Scientist: The target is the mRNA interferase HigB: MIMRLVANRALLDFSARYHAAEVALQTWRKVVESRAFANFSELRSTFNTVDRVGAFDVFDIGGNKYRIVAAIHFNRQIMYIRHVFTHQEYDAWAP

The starting minibinder is: MSKKNEKKKLTKKERKEVRKAINKALKIVKKAIKKFPDNEELKESGQLLKELLEDTDTEKANIEDFLAFVAETIEDAIDIAEKLANQ

Here is the predicted structure of the unmutated complex.
């Protein structure tokens, strides 16, 4: 069973606004879709800087340039991409 | 070209049914929050259900995947509320 991304439109919309992010987002997407993650600990072993914030898991990608905010149901291997931000946009959004 | 419909929204009937299911789960979660107002899992479940309710009107890359995520979110929220009720 492989992790399945939902709402990929968020990645496309962000890449259209920030062309420099395209490679980092595509690389992140390929890694996520290439395997299953049984729980948060397994996810963190692949994405060392991922942080759990409330209902969401927040990925730091592109050398700290971008944040992906996602909700994950590990038992079903489904990930919902809620937001994609620059670091600055995330700081303004996050409490 | 035009045969590959770019329409990726829920039908009116599907939207009505999905919103009804989400609102039913929200009612359960809101009742549980009254009993356990400091429970973070309940608050976050309510937050996610509200956001999914708003997303019922938006375009989806894959409607079937969206509906599966909604269903899982509903089950998870009810499970959290039931576990607390049994403590």

Colleague: All structures and outcomes here are computed predictions, untested by experiment.

Scientist: What does F69→I do in the binder's third helix?

Colleague: It is predicted to bind worse than the start, which remains the working design. A flat aromatic ring gives way to a smaller, branched side chain, but neither design has a reliable placement on HigB, so contacts cannot explain the drop.

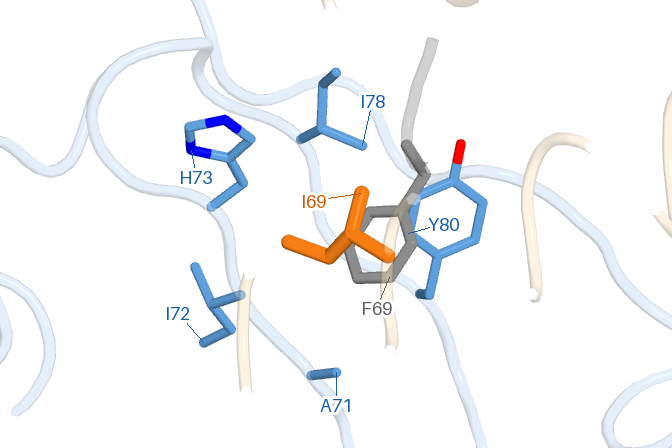
F69→I, with the old side chain in gray, the new one in orange and target residues A71, H73, I78 and Y80 in blue. These views use one predicted model apiece and draw its polar contacts as dashes; the text goes by what most predictions agree on, which may be fewer bonds.

Scientist: And E72→G, in the same helix?

Colleague: Predicted affinity is about the same, and the mutation is not kept. With or without the acidic side chain, the binder's position is uncertain.

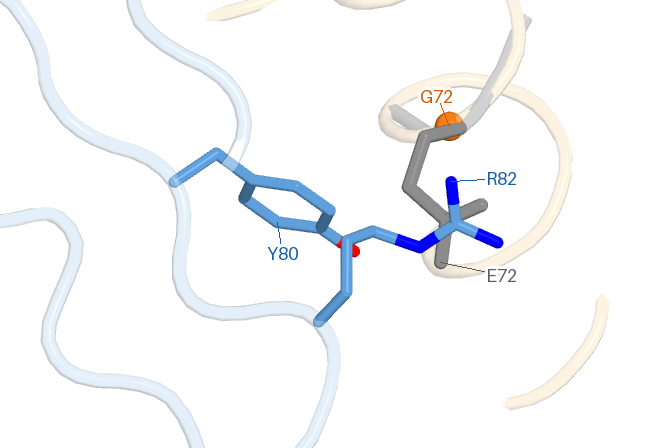
E72→G near target Y80 and R82, with the old binder laid onto the new pose.

Scientist: What about F69→G with E75→R?

Colleague: The pair is computed to be unfavorable. It removes a ring and reverses a charge on helix 3, but with no dependable pose, the two effects cannot be told apart.

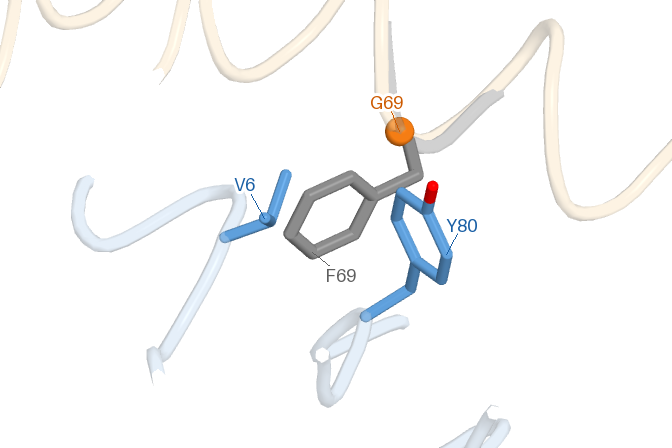
F69→G near target V6 and Y80, with the old binder overlaid on the new pose.

Scientist: How does F66→V with F69→N fare?

Colleague: Predicted affinity is lower. Helix 3 trades two aromatic rings for a small hydrophobic group and a polar amide. Lost nonpolar surface may matter, though the complex is too uncertain to show it.

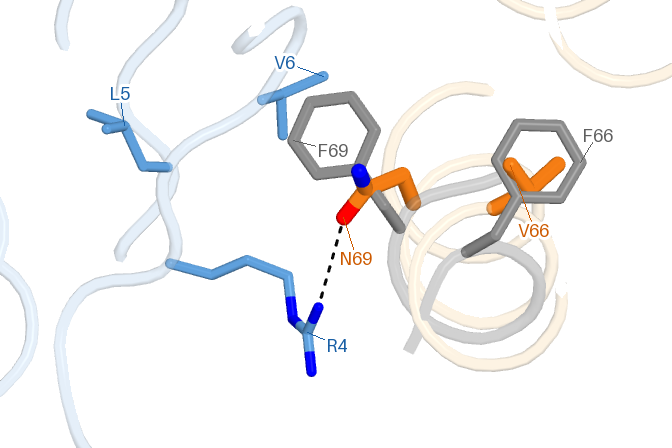
F66→V and F69→N near target R4, L5 and V6, with the old binder laid onto the new pose.

Scientist: Suppose F69→Y comes with T73→A?

Colleague: That mutant is predicted to bind worse, so the working design is still the start. Position 69 keeps its ring and gains a hydroxyl, while position 73 loses one. There are no trustworthy contacts to say which matters.

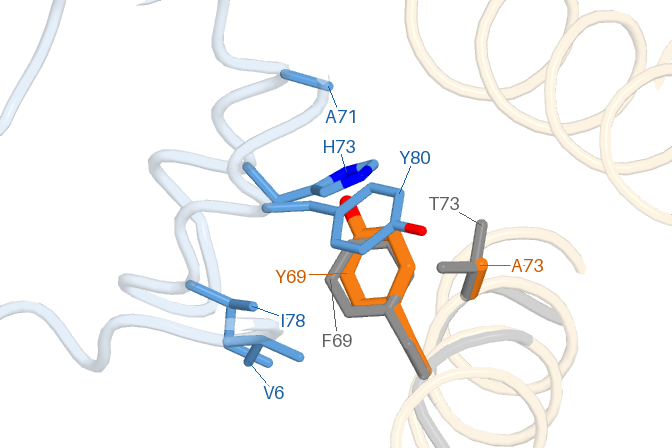
F69→Y and T73→A near target A71, H73 and Y80, with the old binder overlaid on the new pose.

Scientist: What happens with K7→Y, in a loop near the binder's N-terminus?

Colleague: Predicted affinity is far higher, and this becomes the working design. The binder now takes a well-defined position, with its Y7 resting against target N8 and R9. A tyrosine ring can lie along an arginine side chain, whereas lysine brings a like charge, which plausibly explains the gain.

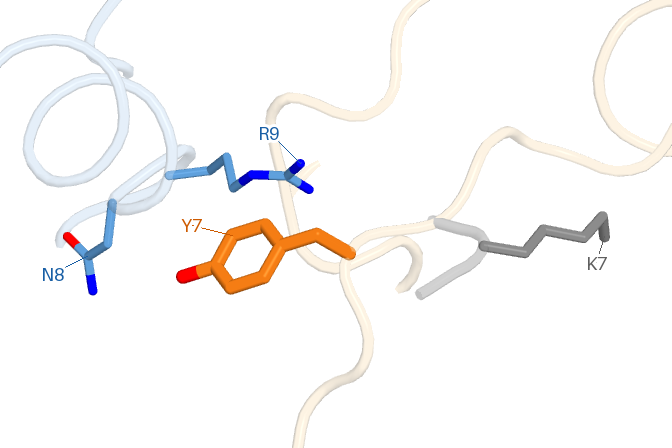
K7→Y beside target N8 and R9, with the old binder laid onto the new pose.

Scientist: On that design, what do E44→Q and L52→Y do in helix 2?

Colleague: Together they are computed to be strongly unfavorable. In the working design, binder E44 lies against target G54 and A55, and binder L52 against target Y80. The mutant has no settled placement. A bulkier residue at 52 might crowd the target's tyrosine, but neither mutation is tested alone.

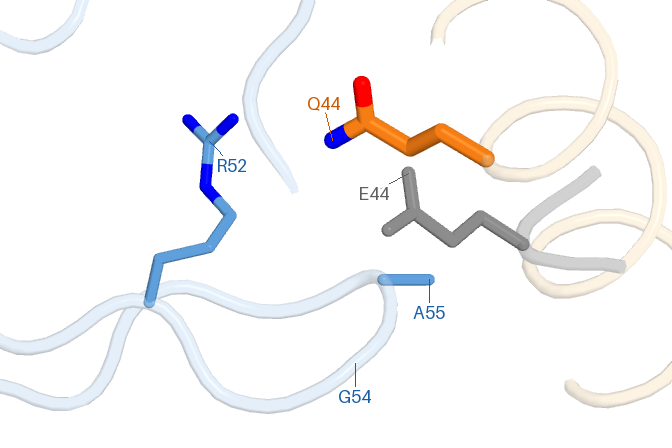
E44→Q with target R52, G54 and A55.

Scientist: And E51→Y together with T73→Y?

Colleague: This mutant is predicted to bind far worse. Binder E51 had touched target F56 and formed a salt bridge with target R82, while binder T73 hydrogen-bonded to target H73. With large rings at both sites, the pose becomes uncertain. Lost polar pairing or crowding could be responsible.

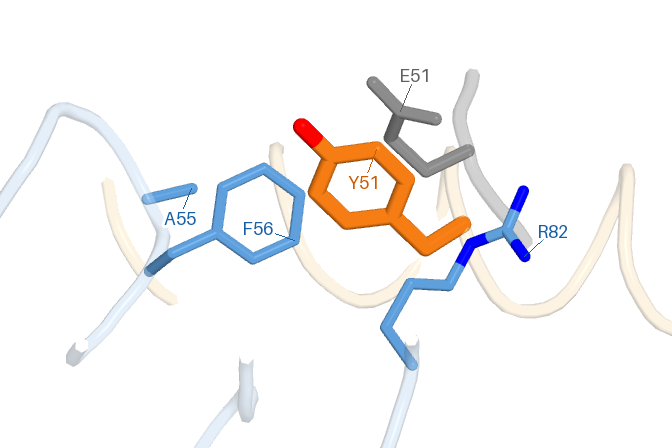
E51→Y with target A55, F56 and R82.

Scientist: What about Y7→R with D65→N?

Colleague: Predicted affinity is much lower, and the binder no longer docks convincingly. Arginine puts a positive charge where the tyrosine met target N8 and R9. On helix 3, binder D65 had rested on target V6 and paired with target R4, a salt bridge that neutral asparagine cannot make. Either change could contribute.

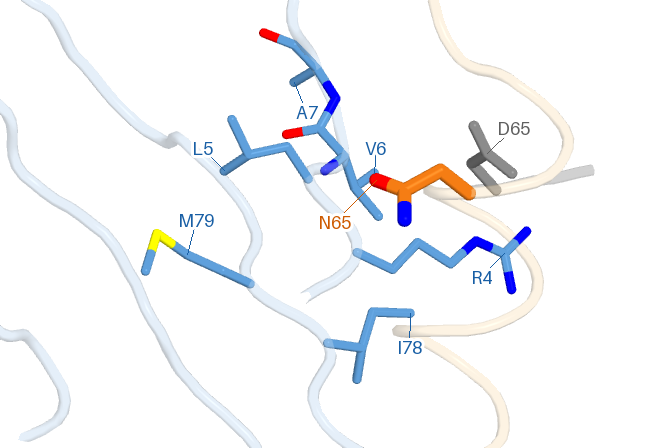
D65→N near target R4, V6 and A7, with the mutant laid onto the earlier pose.

Scientist: How do the loop mutations K8→R and E59→V fare?

Colleague: They are computed to be favorable, and both join the working design. Binder position 8 has no stable target contact before or after. Binder E59 had a backbone hydrogen bond to target R9, whereas V59 only grazes target A7 and Y80. Elsewhere, binder Y7 gains a hydrogen bond to target N8, and binder Q47 loses contact with target F56. The binder may sit a little differently, but this pair cannot assign the credit.

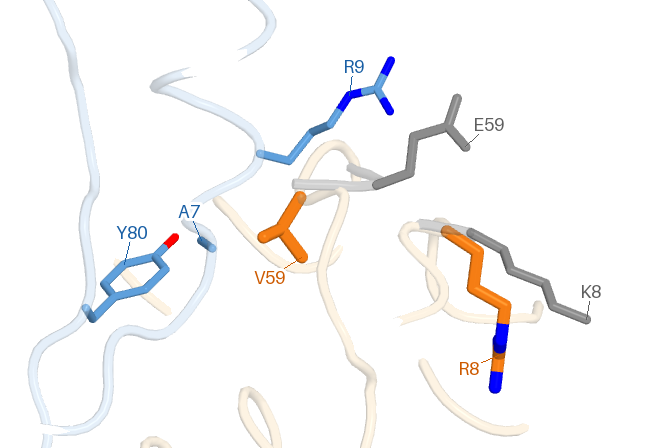
E59→V and K8→R with target A7, R9 and Y80.

Scientist: What do E51→W and E72→Q do?

Colleague: Predicted affinity is essentially unchanged, so neither is kept. Binder W51 still lies against target F56 and R82, without the salt bridge, and binder L48 loses contact with that phenylalanine. Binder Q72 stays against target H73 and R76, but a hydrogen bond to R76 replaces the glutamate's salt bridge there and its hydrogen bond to target N75. These salt bridges seem dispensable when the packing survives.

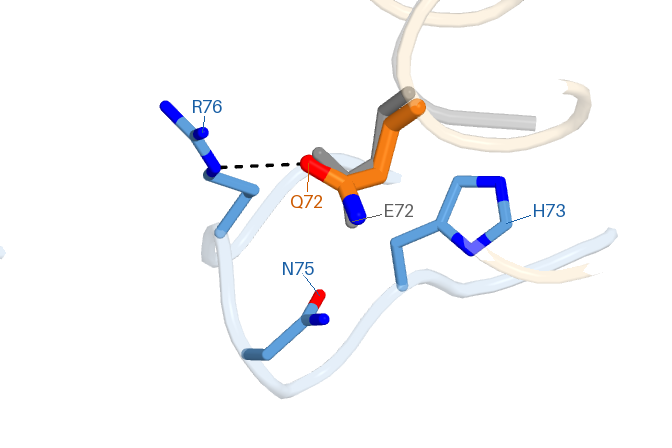
E72→Q with target H73, N75 and R76.

Scientist: And F69→G combined with D76→T?

Colleague: The mutant is predicted to bind far worse. Binder F69 had nestled among target A71, H73, I78, M79 and Y80, while binder D76 only brushed target H73. Afterward there is no reliable pose. Glycine would leave that largely hydrophobic patch uncovered, making it the likelier cause, although the mutations come together.

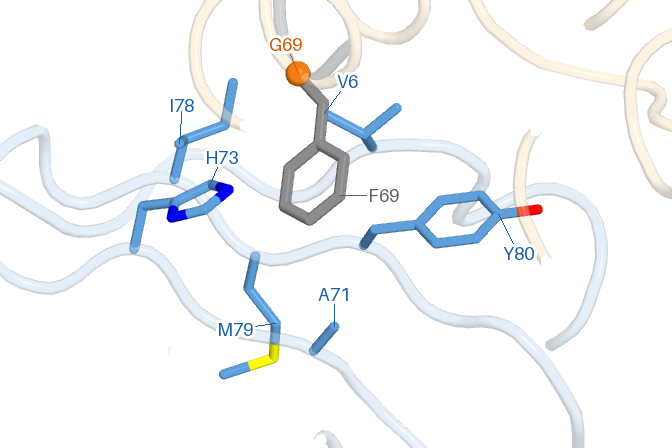
F69→G near target A71, H73, I78 and Y80, with the mutant overlaid on the earlier pose.

Scientist: What does E72→G do in the present working design?

Colleague: Here predicted affinity is higher, and the mutation is carried forward. Glycine gives up the glutamate's bonds to target N75 and R76 and scarcely reaches target H73 and R76. Its neighbors gain, however: binder F69 makes a backbone hydrogen bond to target H73, binder E75 a salt bridge with target R76, and binder D76 a hydrogen bond to target N75. Removing the side chain may let helix 3 settle closer. It made no difference in the start, perhaps because there was no defined interface to tighten.

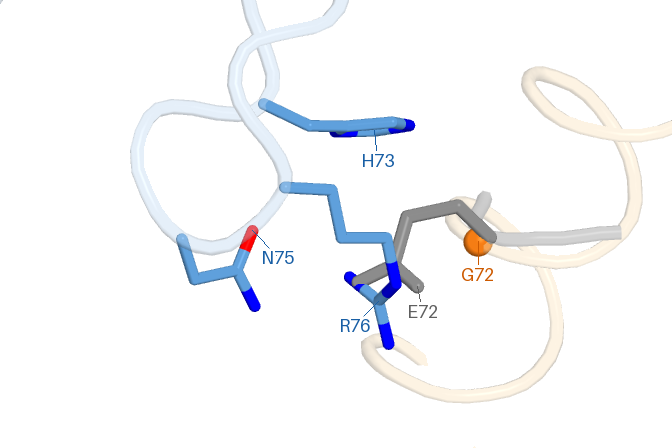
E72→G with target H73, N75 and R76.

Scientist: What about T73→I, next door?

Colleague: It is computed to be highly unfavorable. Binder T73 hydrogen-bonds to target H73, including through the backbone, while isoleucine has no hydroxyl and hardly touches it. Binder F69 also loses its bond to that histidine, and binder Q47 and D65 slip off target A55 and V6, respectively. New contacts, including a backbone bond from binder G72 to target H73, apparently do not compensate. A small hydroxyl-bearing residue seems preferred, which also fits the mutants containing alanine or tyrosine here.

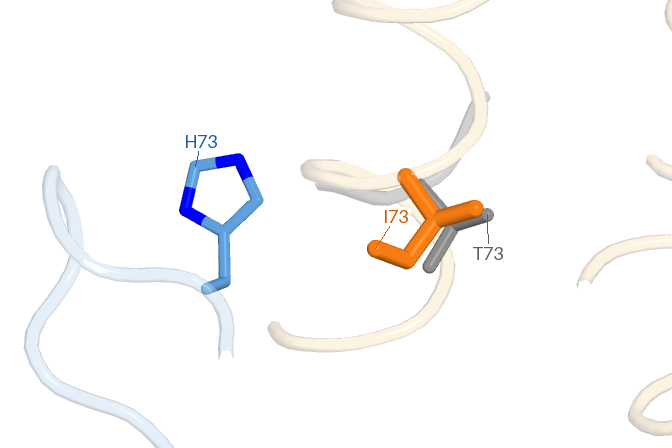
T73→I beside target H73.

Scientist: How does E44→L fare?

Colleague: It is computed to be neutral, so the glutamate stays. Leucine lies against target G54 and A55 just as glutamate does, and binder K60 picks up a contact with target R9. Packing at this spot does not appear to need a charge.

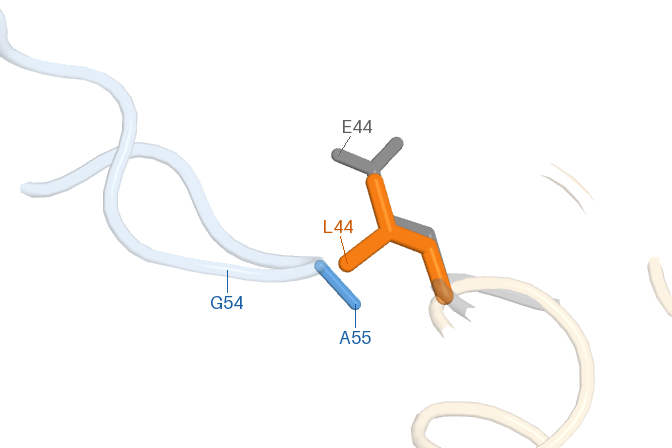
E44→L with target G54 and A55.

Scientist: And D76→P?

Colleague: Predicted affinity is lower. Binder D76 hydrogen-bonds to target N75 and forms a salt bridge with target R76, while proline makes no lasting contact. Proline also lacks the backbone NH that a helix uses, so it may disturb helix 3.

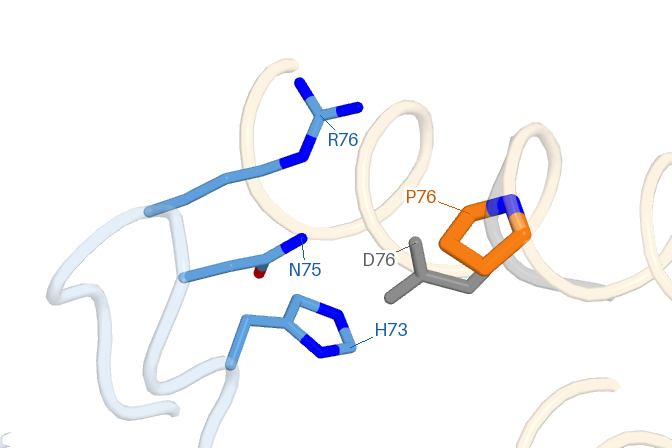
D76→P with target H73, N75 and R76.

Scientist: What happens with F69→K?

Colleague: It is predicted to bind much worse. The phenylalanine covers target A71, H73, I78 and Y80, and with lysine the binder's placement becomes unreliable. Burying a flexible, charged side chain on this mostly nonpolar surface is probably costly.

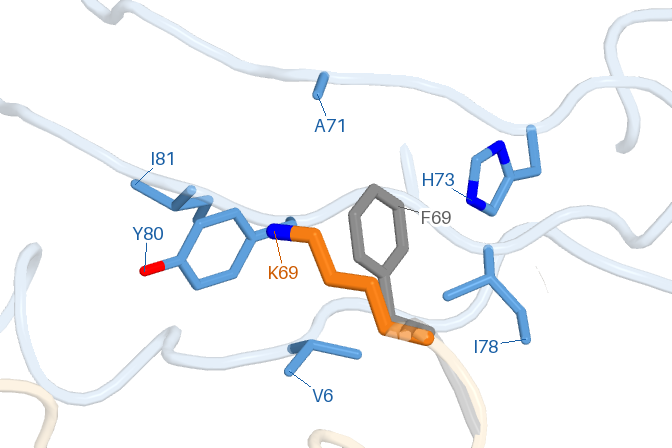
F69→K near target A71, H73, I78 and Y80, with the mutant laid onto the earlier pose.

Scientist: What about E51→D with F69→G?

Colleague: The combination is computed to be very unfavorable, and it leaves no clear pose. Aspartate keeps the charge but has less reach toward target F56 and R82, while glycine removes the ring from the patch around target I78 and Y80. The other mutants at 69 point toward the glycine, but the aspartate's share is unknown.

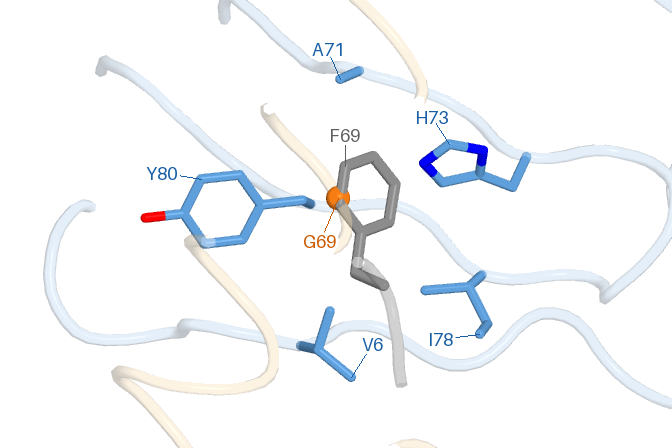
F69→G with target V6, A71, H73, I78 and Y80.

Scientist: And V59→E, restoring the original residue?

Colleague: Predicted affinity is far lower, so valine stays. The defined pose disappears even though binder R8 is still present, suggesting that valine mattered in the earlier pair. Its faint contacts with target A7 and Y80 do not explain so large an effect.

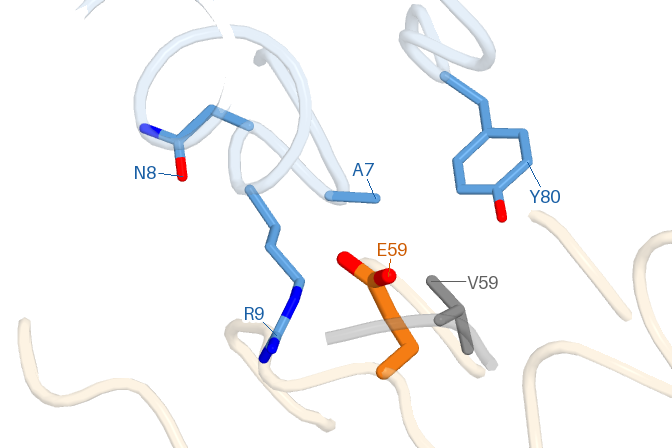
V59→E with target A7, N8, R9 and Y80.

Scientist: Which design is best overall?

Colleague: The one carrying K7→Y, K8→R, E59→V and E72→G, which has a confidently modelled interface and is predicted to bind far better than the start: MSKKNEYRKLTKKERKEVRKAINKALKIVKKAIKKFPDNEELKESGQLLKELLEDTDTVKANIEDFLAFVAGTIEDAIDIAEKLANQ

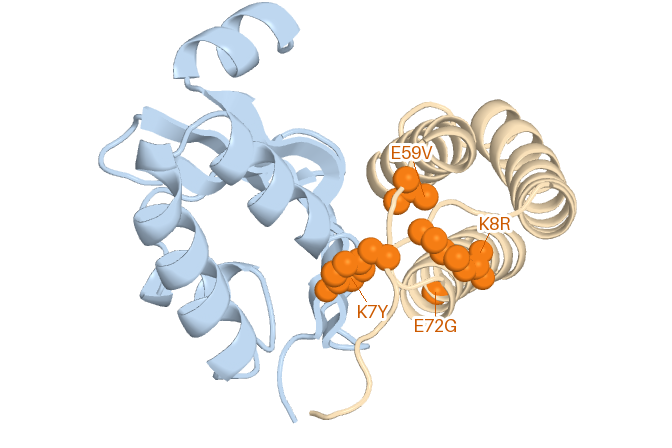
The final complex, with HigB in pale blue, the binder in pale orange and side chains that differ from the start as orange spheres.

Scientist: So what does HigB want from a binder?

Colleague: The predictions favor a tyrosine at binder position 7, against target N8 and R9, and a phenylalanine at 69, over the target strands bearing A71, H73, I78 and Y80. Nearby on the binder, they favor threonine at 73 to hydrogen-bond with target H73, glycine at 72, and aspartate at 76 to meet target N75 and R76. Valine is preferred to glutamate at 59.

Around that core, binder L48, L52 and F66 supply nonpolar packing in the model, and acidic residues face the target's arginines: binder D65 pairs with target R4, binder E75 with target R76, and binder E51, E54 and D55 with target R82. These are not tested singly. Position 44 tolerates leucine, and 51 tolerates tryptophan, at least alongside E72→Q. The predictions argue against small or charged residues at 69, larger side chains in place of threonine at 73, proline at 76, and a positive charge at 7.